Client: The target is Dinitrogenase iron-molybdenum cofactor, from unclassified Methanoregula.

Its sequence is: MKICITARGKTLDSAFERHFARTPFFIFYDTETRKSEAILNGFVISDTRIGQNAVRLLKNNGLDAVITGEIGENARALLTGANIALHLFSDTGTIRQVISEYLKSQEQNALSGTARPT

The starting minibinder is: QSLFLKFDKETWEKIKKGVEKGLRILRYYLIQLYSNGVISRSEYEILLDFITDLIDGKLNIKEPEVKSKLDKFYDKYIKNQ

Modelled complex:
């Protein structure tokens, strides 16, 4: 599974960024290989379509989900249309912590949707 | 470095006057400096907060300390580009 996290820096020890469209970096994380890549967000200097162009980037890179703190209604609708799941994270923390909390929540949801294993 | 924004005189004058578009360009330039390893993580984080506060109107661009900090940034990272 490939996920995107909005970040203030380019490493997994960087701080989580709450703003989707104005994030300094998108961090792409592959949950199977545990590899990450930081993508500098060049759209922040555009006058228009900042969130729209960001969603197009995520779609073109085959992202399954995005983790961010807040997102505009237009960008949210575009994520839905691109079949990219949205996970809102309301806390602070490192990208590593945000990924860990997300994966725990996905395991809990999978277990709740079926018999309670383990 | 080859992907950095270039600052012309007009853009820097907008930044010094606190024009929001100019400040957003400055913020992106700072992010590029960090992304390319030109600036340390600790200095980046301080300057990112500073420029973001300017954009949000939490700092007064006319204060001498703010102007001095912008001028130091220019001298260190822009002037000799």
């Amino acid at each position: 599974m490939k996920i995107c996290i909005t970040a203030r820096g380019k490493t997994l020890d960087s701080a989580f960024e709450r703003h989707f469209a104005r994030t300094p970096f998108f961090i792409f994380y592959d949950t199977e290989t545990r590899k990450s890549e930081a993508i500098l967000n060049g759209f922040v200097i555009s006058d228009t379509r900042i969130g729209q162009n960001a969603v197009r980037l995520l779609k073109n890179n085959g992202l399954d989900a995005v983790i961010t703190g807040e997102i505009g209604e237009n960008a949210r609708a575009l994520l839905t249309g691109a079949n990219i799941a949205l996970h809102l994270f309301s806390d602070t923390g490192t990208i590593r912590q945000v990924i860990s909390e997300y994966l725990k929540s996905q395991e809990q949801n999978a277990l709740s949707g079926t018999a309670r294993p383990t | 470095q080859s992907l950095f924004l270039k600052f012309d005189k007009e853009t820097w004058e907008k930044i010094k006057k606190g024009v929001e578009k100019g400040l957003r360009i400055l913020r992106y330039y700072l992010i590029q400096l960090y992304s390319n390893g030109v600036i340390s993580r600790s200095e980046y984080e301080i300057l990112l907060d500073f420029i973001t506060d300017l954009i949000d109107g939490k700092l007064n661009i006319k204060e001498p300390e703010v102007k001095s900090k912008l001028d130091k940034f220019y001298d260190k990272y822009i002037k000799n580009q």

Consultant: Every structure and outcome here comes from prediction rather than measurement.

Client: What does R to L at position 27 of the binder do?

Consultant: It is predicted to impair binding severely. R27, on the binder's second helix, hydrogen-bonds to the backbone of target R22. A leucine side chain cannot make that bond, which may be why the variant has no reliable placement on the target.

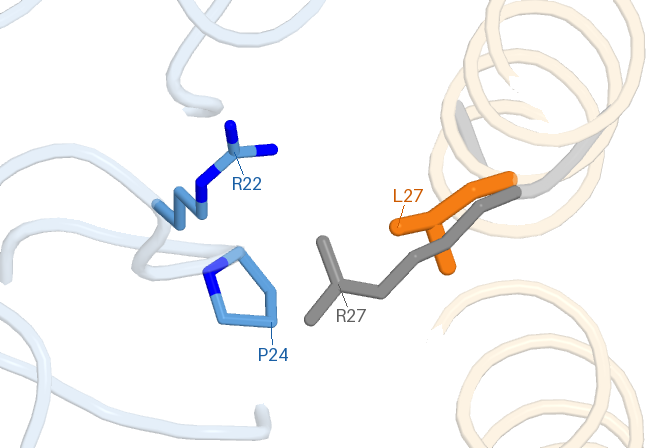
R to L at position 27, overlaid on the parent's pose, with the old side chain gray, the new one orange, and target R22 and P24 blue. Dashes in these pictures mark polar contacts in a single prediction; the description keeps to bonds found in a majority of the models.

Client: And S to E at position 35, on the same helix?

Consultant: That ranks far worse. Binder S35 rests against target F25 and hydrogen-bonds through its own backbone to target K10. With glutamate, the binder's placement becomes uncertain. A longer, charged side chain probably fits poorly where the chains approach so closely.

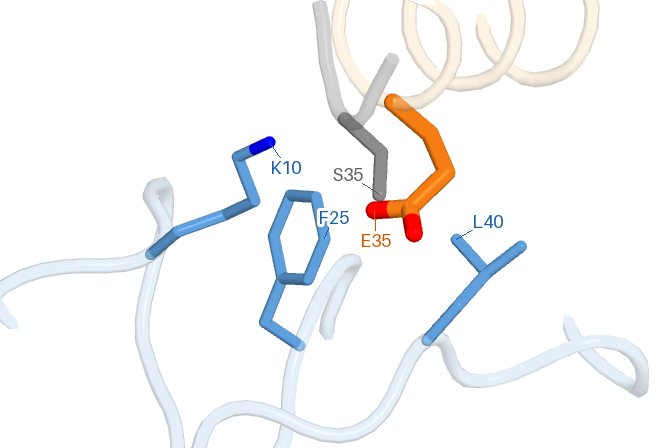
S to E at position 35, with target K10, F25 and L40.

Client: How does Y to V at position 28 fare?

Consultant: It is computed to be strongly unfavorable. Y28, also on the binder's second helix, lies across target L40, G42, V44 and I45. Valine is hydrophobic but presumably too short to cover this patch, and no dependable complex emerges.

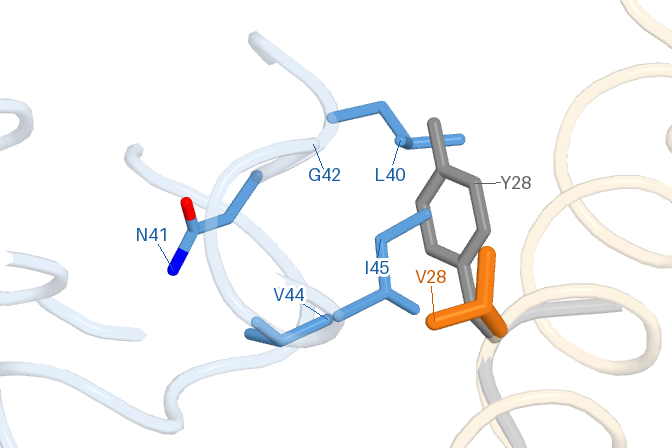
Y to V at position 28, overlaid on the parent's pose near target L40, G42, V44 and I45.

Client: What about S to K at position 35?

Consultant: It is far inferior by the score. Lysine keeps the backbone bond to target K10 and the contact with F25, and also reaches target L40. Those contacts do not explain the drop, though crowding a charged side chain against a nonpolar surface could.

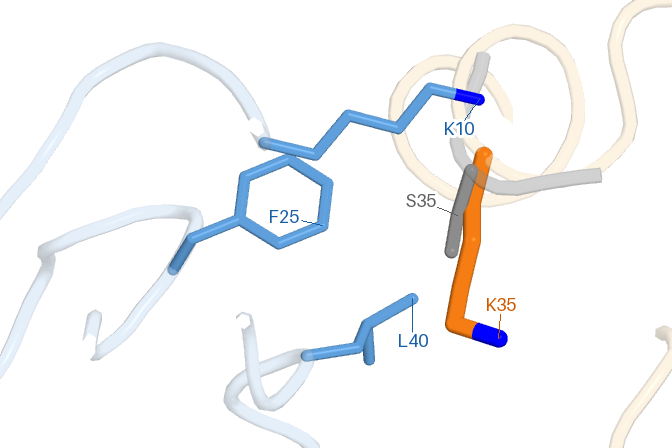
S to K at position 35, with target K10, F25 and L40.

Client: The next step is I to V at position 25.

Consultant: This ranks better and becomes the parent sequence. On the binder's second helix, both isoleucine and the smaller valine only graze target I45, so the contacts offer no clear reason for the gain.

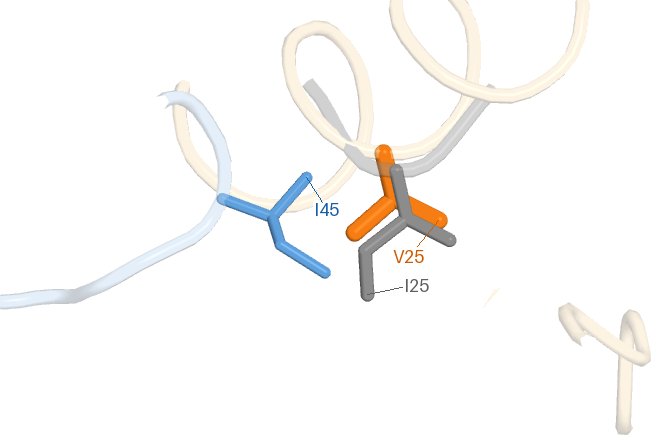
I to V at position 25, beside target I45.

Client: What follows from Y to R at position 34?

Consultant: It is predicted to impair binding greatly. Y34, on the binder's second helix, lies against target G9, K10 and F25, whereas the arginine variant cannot be placed with confidence. A flat ring likely suits the glycine and phenylalanine better than a flexible side chain that brings positive charge near a lysine.

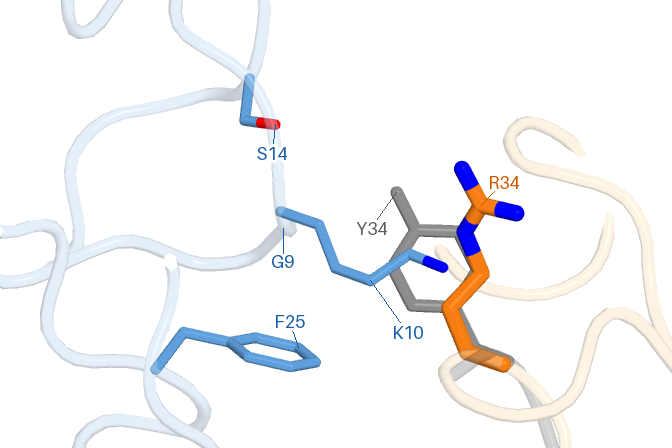
Y to R at position 34, overlaid on the parent's pose near target G9, K10, S14 and F25.

Client: And R to E at position 41, on the third helix?

Consultant: The substitution is computed to be favorable, and it joins V25 in the parent sequence. Arginine hydrogen-bonds to the backbone of target D13, while glutamate merely brushes target S14. However, binder E45 gains a salt bridge with target R8, which may outweigh both the lost bond and a new approach between the positive charges of binder R27 and target R22.

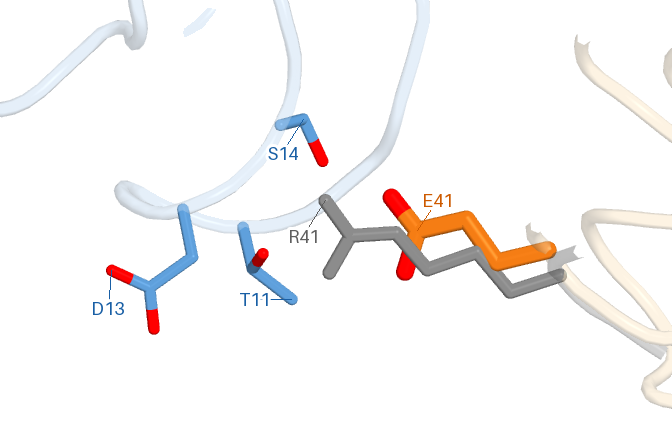
R to E at position 41, with target T11, D13 and S14.

Client: What happens with I to Y at position 31?

Consultant: It ranks far worse. Binder I31, on the second helix, nestles against target P24 and F25. Tyrosine leaves the arrangement of the complex uncertain, suggesting that its ring is too bulky for this spot.

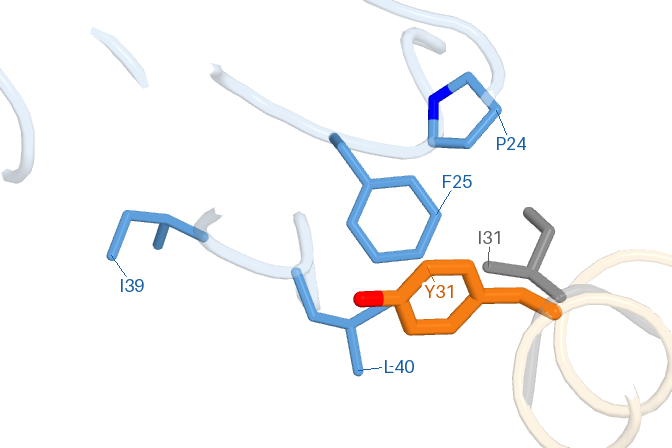
I to Y at position 31, overlaid on the parent's pose near target P24, F25, I39 and L40.

Client: How about S to I at position 35?

Consultant: That is strongly unfavorable by computation. Isoleucine contacts target F25 and L40 but loses the backbone bond to K10. Binder E41 gains a hydrogen bond to target S14, while binder E45 loses its bridge to target R8. Acidic, basic and hydrophobic replacements all fare badly, so serine's small size is probably what matters.

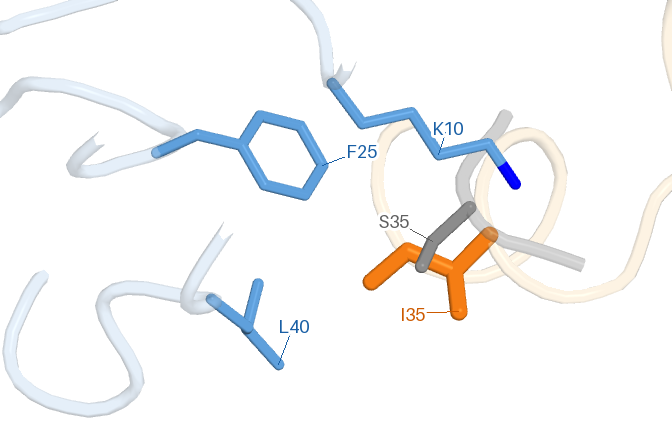
S to I at position 35, with target K10, F25 and L40.

Client: What does D to E at position 56 do?

Consultant: It is inferior by the score. D56, on the binder's third helix, forms a salt bridge with target R22, but glutamate finds no lasting partner. Binder R24 also leaves the backbone of target S46 and settles against the like-charged R22, while binder R27 moves away from that charge. The bridge seems to depend on side-chain length as well as charge.

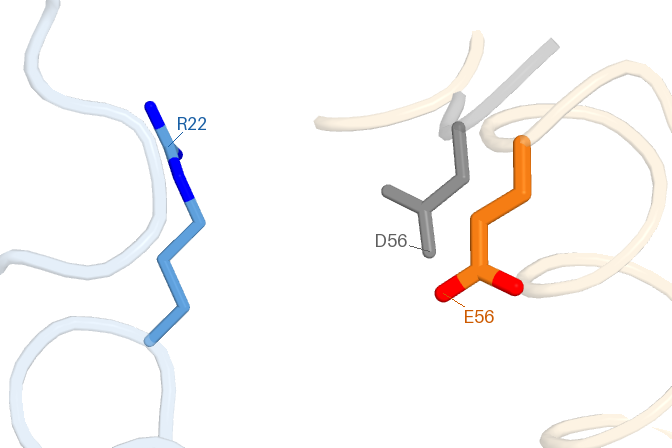
D to E at position 56, beside target R22.

Client: And I to F at position 31?

Consultant: It is predicted to impair binding sharply. Isoleucine's fit against target P24 and F25 gives way to an unreliable placement. Phenylalanine lacks tyrosine's hydroxyl yet also fares badly, which points to the ring's size or shape.

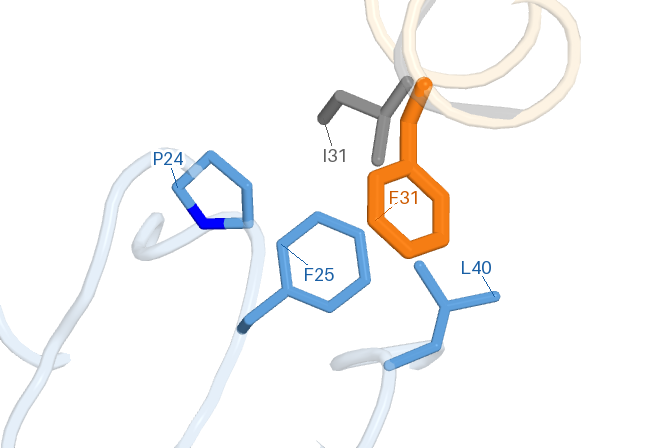
I to F at position 31, overlaid on the parent's pose near target P24, F25 and L40.

Client: The next step is F to I at position 7.

Consultant: This is predicted to improve binding, so the parent sequence now carries I7, V25 and E41. The position lies in a binder loop, and neither side chain makes sustained contact with the target. The contacts leave this gain unexplained.

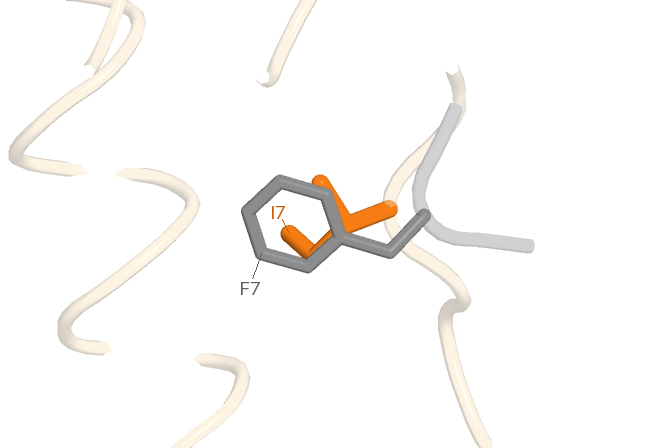
F to I at position 7, with no target residue near enough to draw.

Client: How does R to L at position 24 fare?

Consultant: It ranks worse. In the parent sequence, R24 reaches from the second helix to hydrogen-bond with the backbone of target V44 and S46. Leucine only skims target I45. Losing those bonds apparently costs more than is gained as the like charges of binder R27 and target R22 separate.

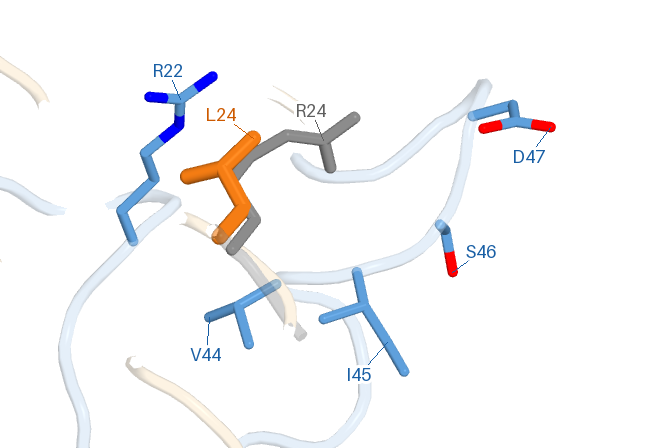
R to L at position 24, with target R22, V44, I45, S46 and D47.

Client: What about Y to I at position 44?

Consultant: It is far inferior by the score. Y44, on the binder's third helix, hydrogen-bonds to the backbone of target R8. Isoleucine has neither the reach nor the hydroxyl for this, a plausible reason why no trustworthy complex is modelled.

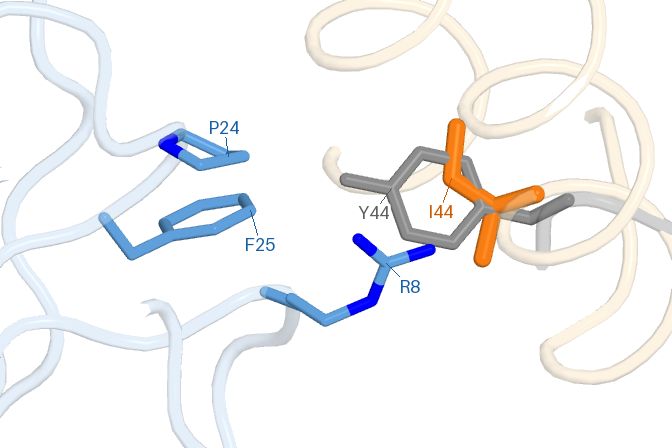
Y to I at position 44, overlaid on the parent's pose near target R8, P24 and F25.

Client: And its neighbor, E to L at position 45?

Consultant: That ranks about the same, and the parent sequence keeps glutamate. A salt bridge with target R8 gives way to a glancing contact, so this bridge appears dispensable. That cautions against crediting it alone for the gain at binder position 41.

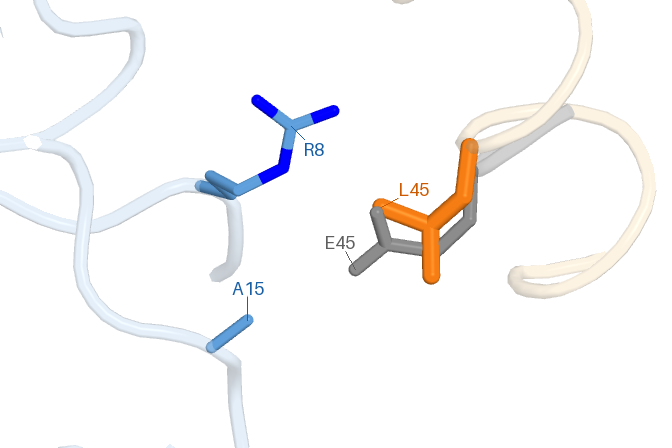
E to L at position 45, with target R8 and A15.

Client: What happens with D to S at position 49?

Consultant: It is computed to be highly unfavorable. D49, on the binder's third helix, also forms a salt bridge with target R8, whereas neutral serine holds no steady contact. Elsewhere, binder R24 trades its bonds to target V44 and S46 for contact with the like-charged R22, and binder E41 gains a bond to target S14. D49 seems a more important partner for R8 than E45, although the rearrangement may contribute.

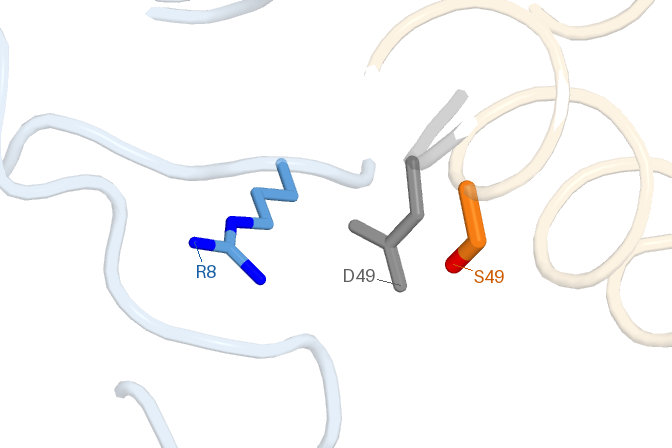
D to S at position 49, beside target R8.

Client: How about Y to S at position 28?

Consultant: It ranks far worse. Of the target patch formed by L40, G42, V44 and I45, serine retains only I45. Binder R24 also loses its bonds to the target backbone and replaces binder R27 near the charge of target R22. As with valine, a small side chain seems to leave too much of the patch uncovered.

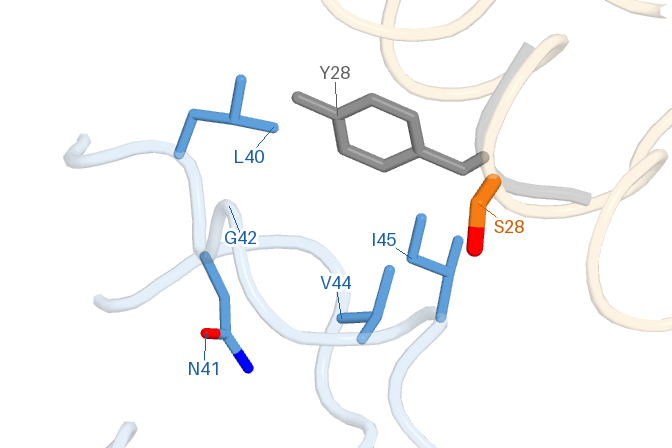
Y to S at position 28, with target L40, G42, V44 and I45.

Client: And Y to R at position 28?

Consultant: It is predicted to impair binding severely. Despite its length, arginine likewise keeps only target I45. Binder R24 loses its bonds to target V44 and S46, and binder I31 parts from target L40, though binder E41 gains a bond to target S14. Together, the substitutions here suggest that the patch needs a broad aromatic face.

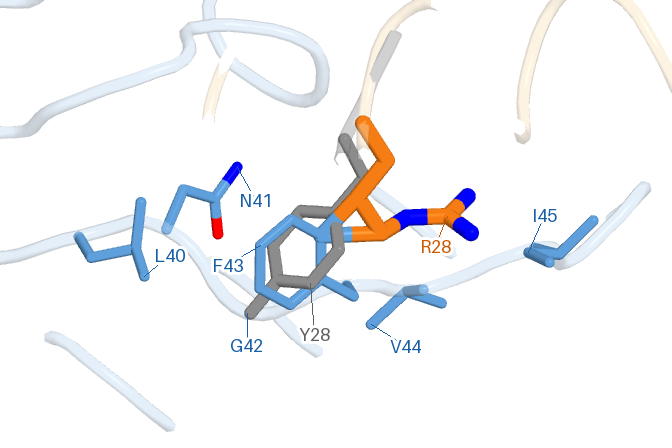
Y to R at position 28, with target L40, G42, F43, V44 and I45.

Client: Which design ranks best overall?

Consultant: The one combining F to I at position 7, I to V at position 25 and R to E at position 41. It ranks far better than the start, and its interface is predicted with confidence.

Its sequence is: QSLFLKIDKETWEKIKKGVEKGLRVLRYYLIQLYSNGVISESEYEILLDFITDLIDGKLNIKEPEVKSKLDKFYDKYIKNQ

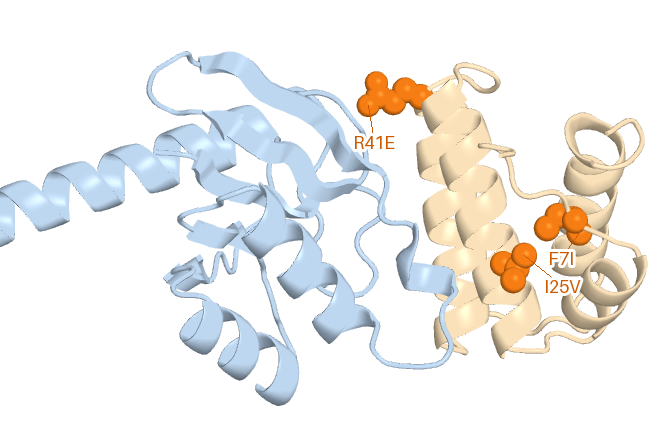
The final complex, with the target pale blue, the binder pale orange, and side chains that differ from the start as orange spheres.

Client: What does this target want from a binder?

Consultant: On the binder's second helix, the predictions favor closely matched shapes: aromatic Y28 across target L40, G42, V44 and I45, branched I31 against target P24, F25 and L40, aromatic Y34 over target G9, K10 and F25, and small S35 alongside.

Around that core, they favor side chains that hydrogen-bond to the target's backbone: binder R24 to V44 and S46, binder R27 to R22, and binder Y44 to R8. They also favor aspartates at binder positions 49 and 56, paired with target R8 and R22 respectively. Binder K21 pairs with target D47 and binder L48 rests against target R8, but no substitution tests either.

The predicted gains come from I7, V25 and E41, at the fringe of the interface or away from it, and position 45 tolerates leucine. The predictions argue against replacing the interface tyrosines, putting a ring at position 31, enlarging position 35, swapping R24 or R27 for leucine, removing the charge at position 49, or lengthening the acid at position 56.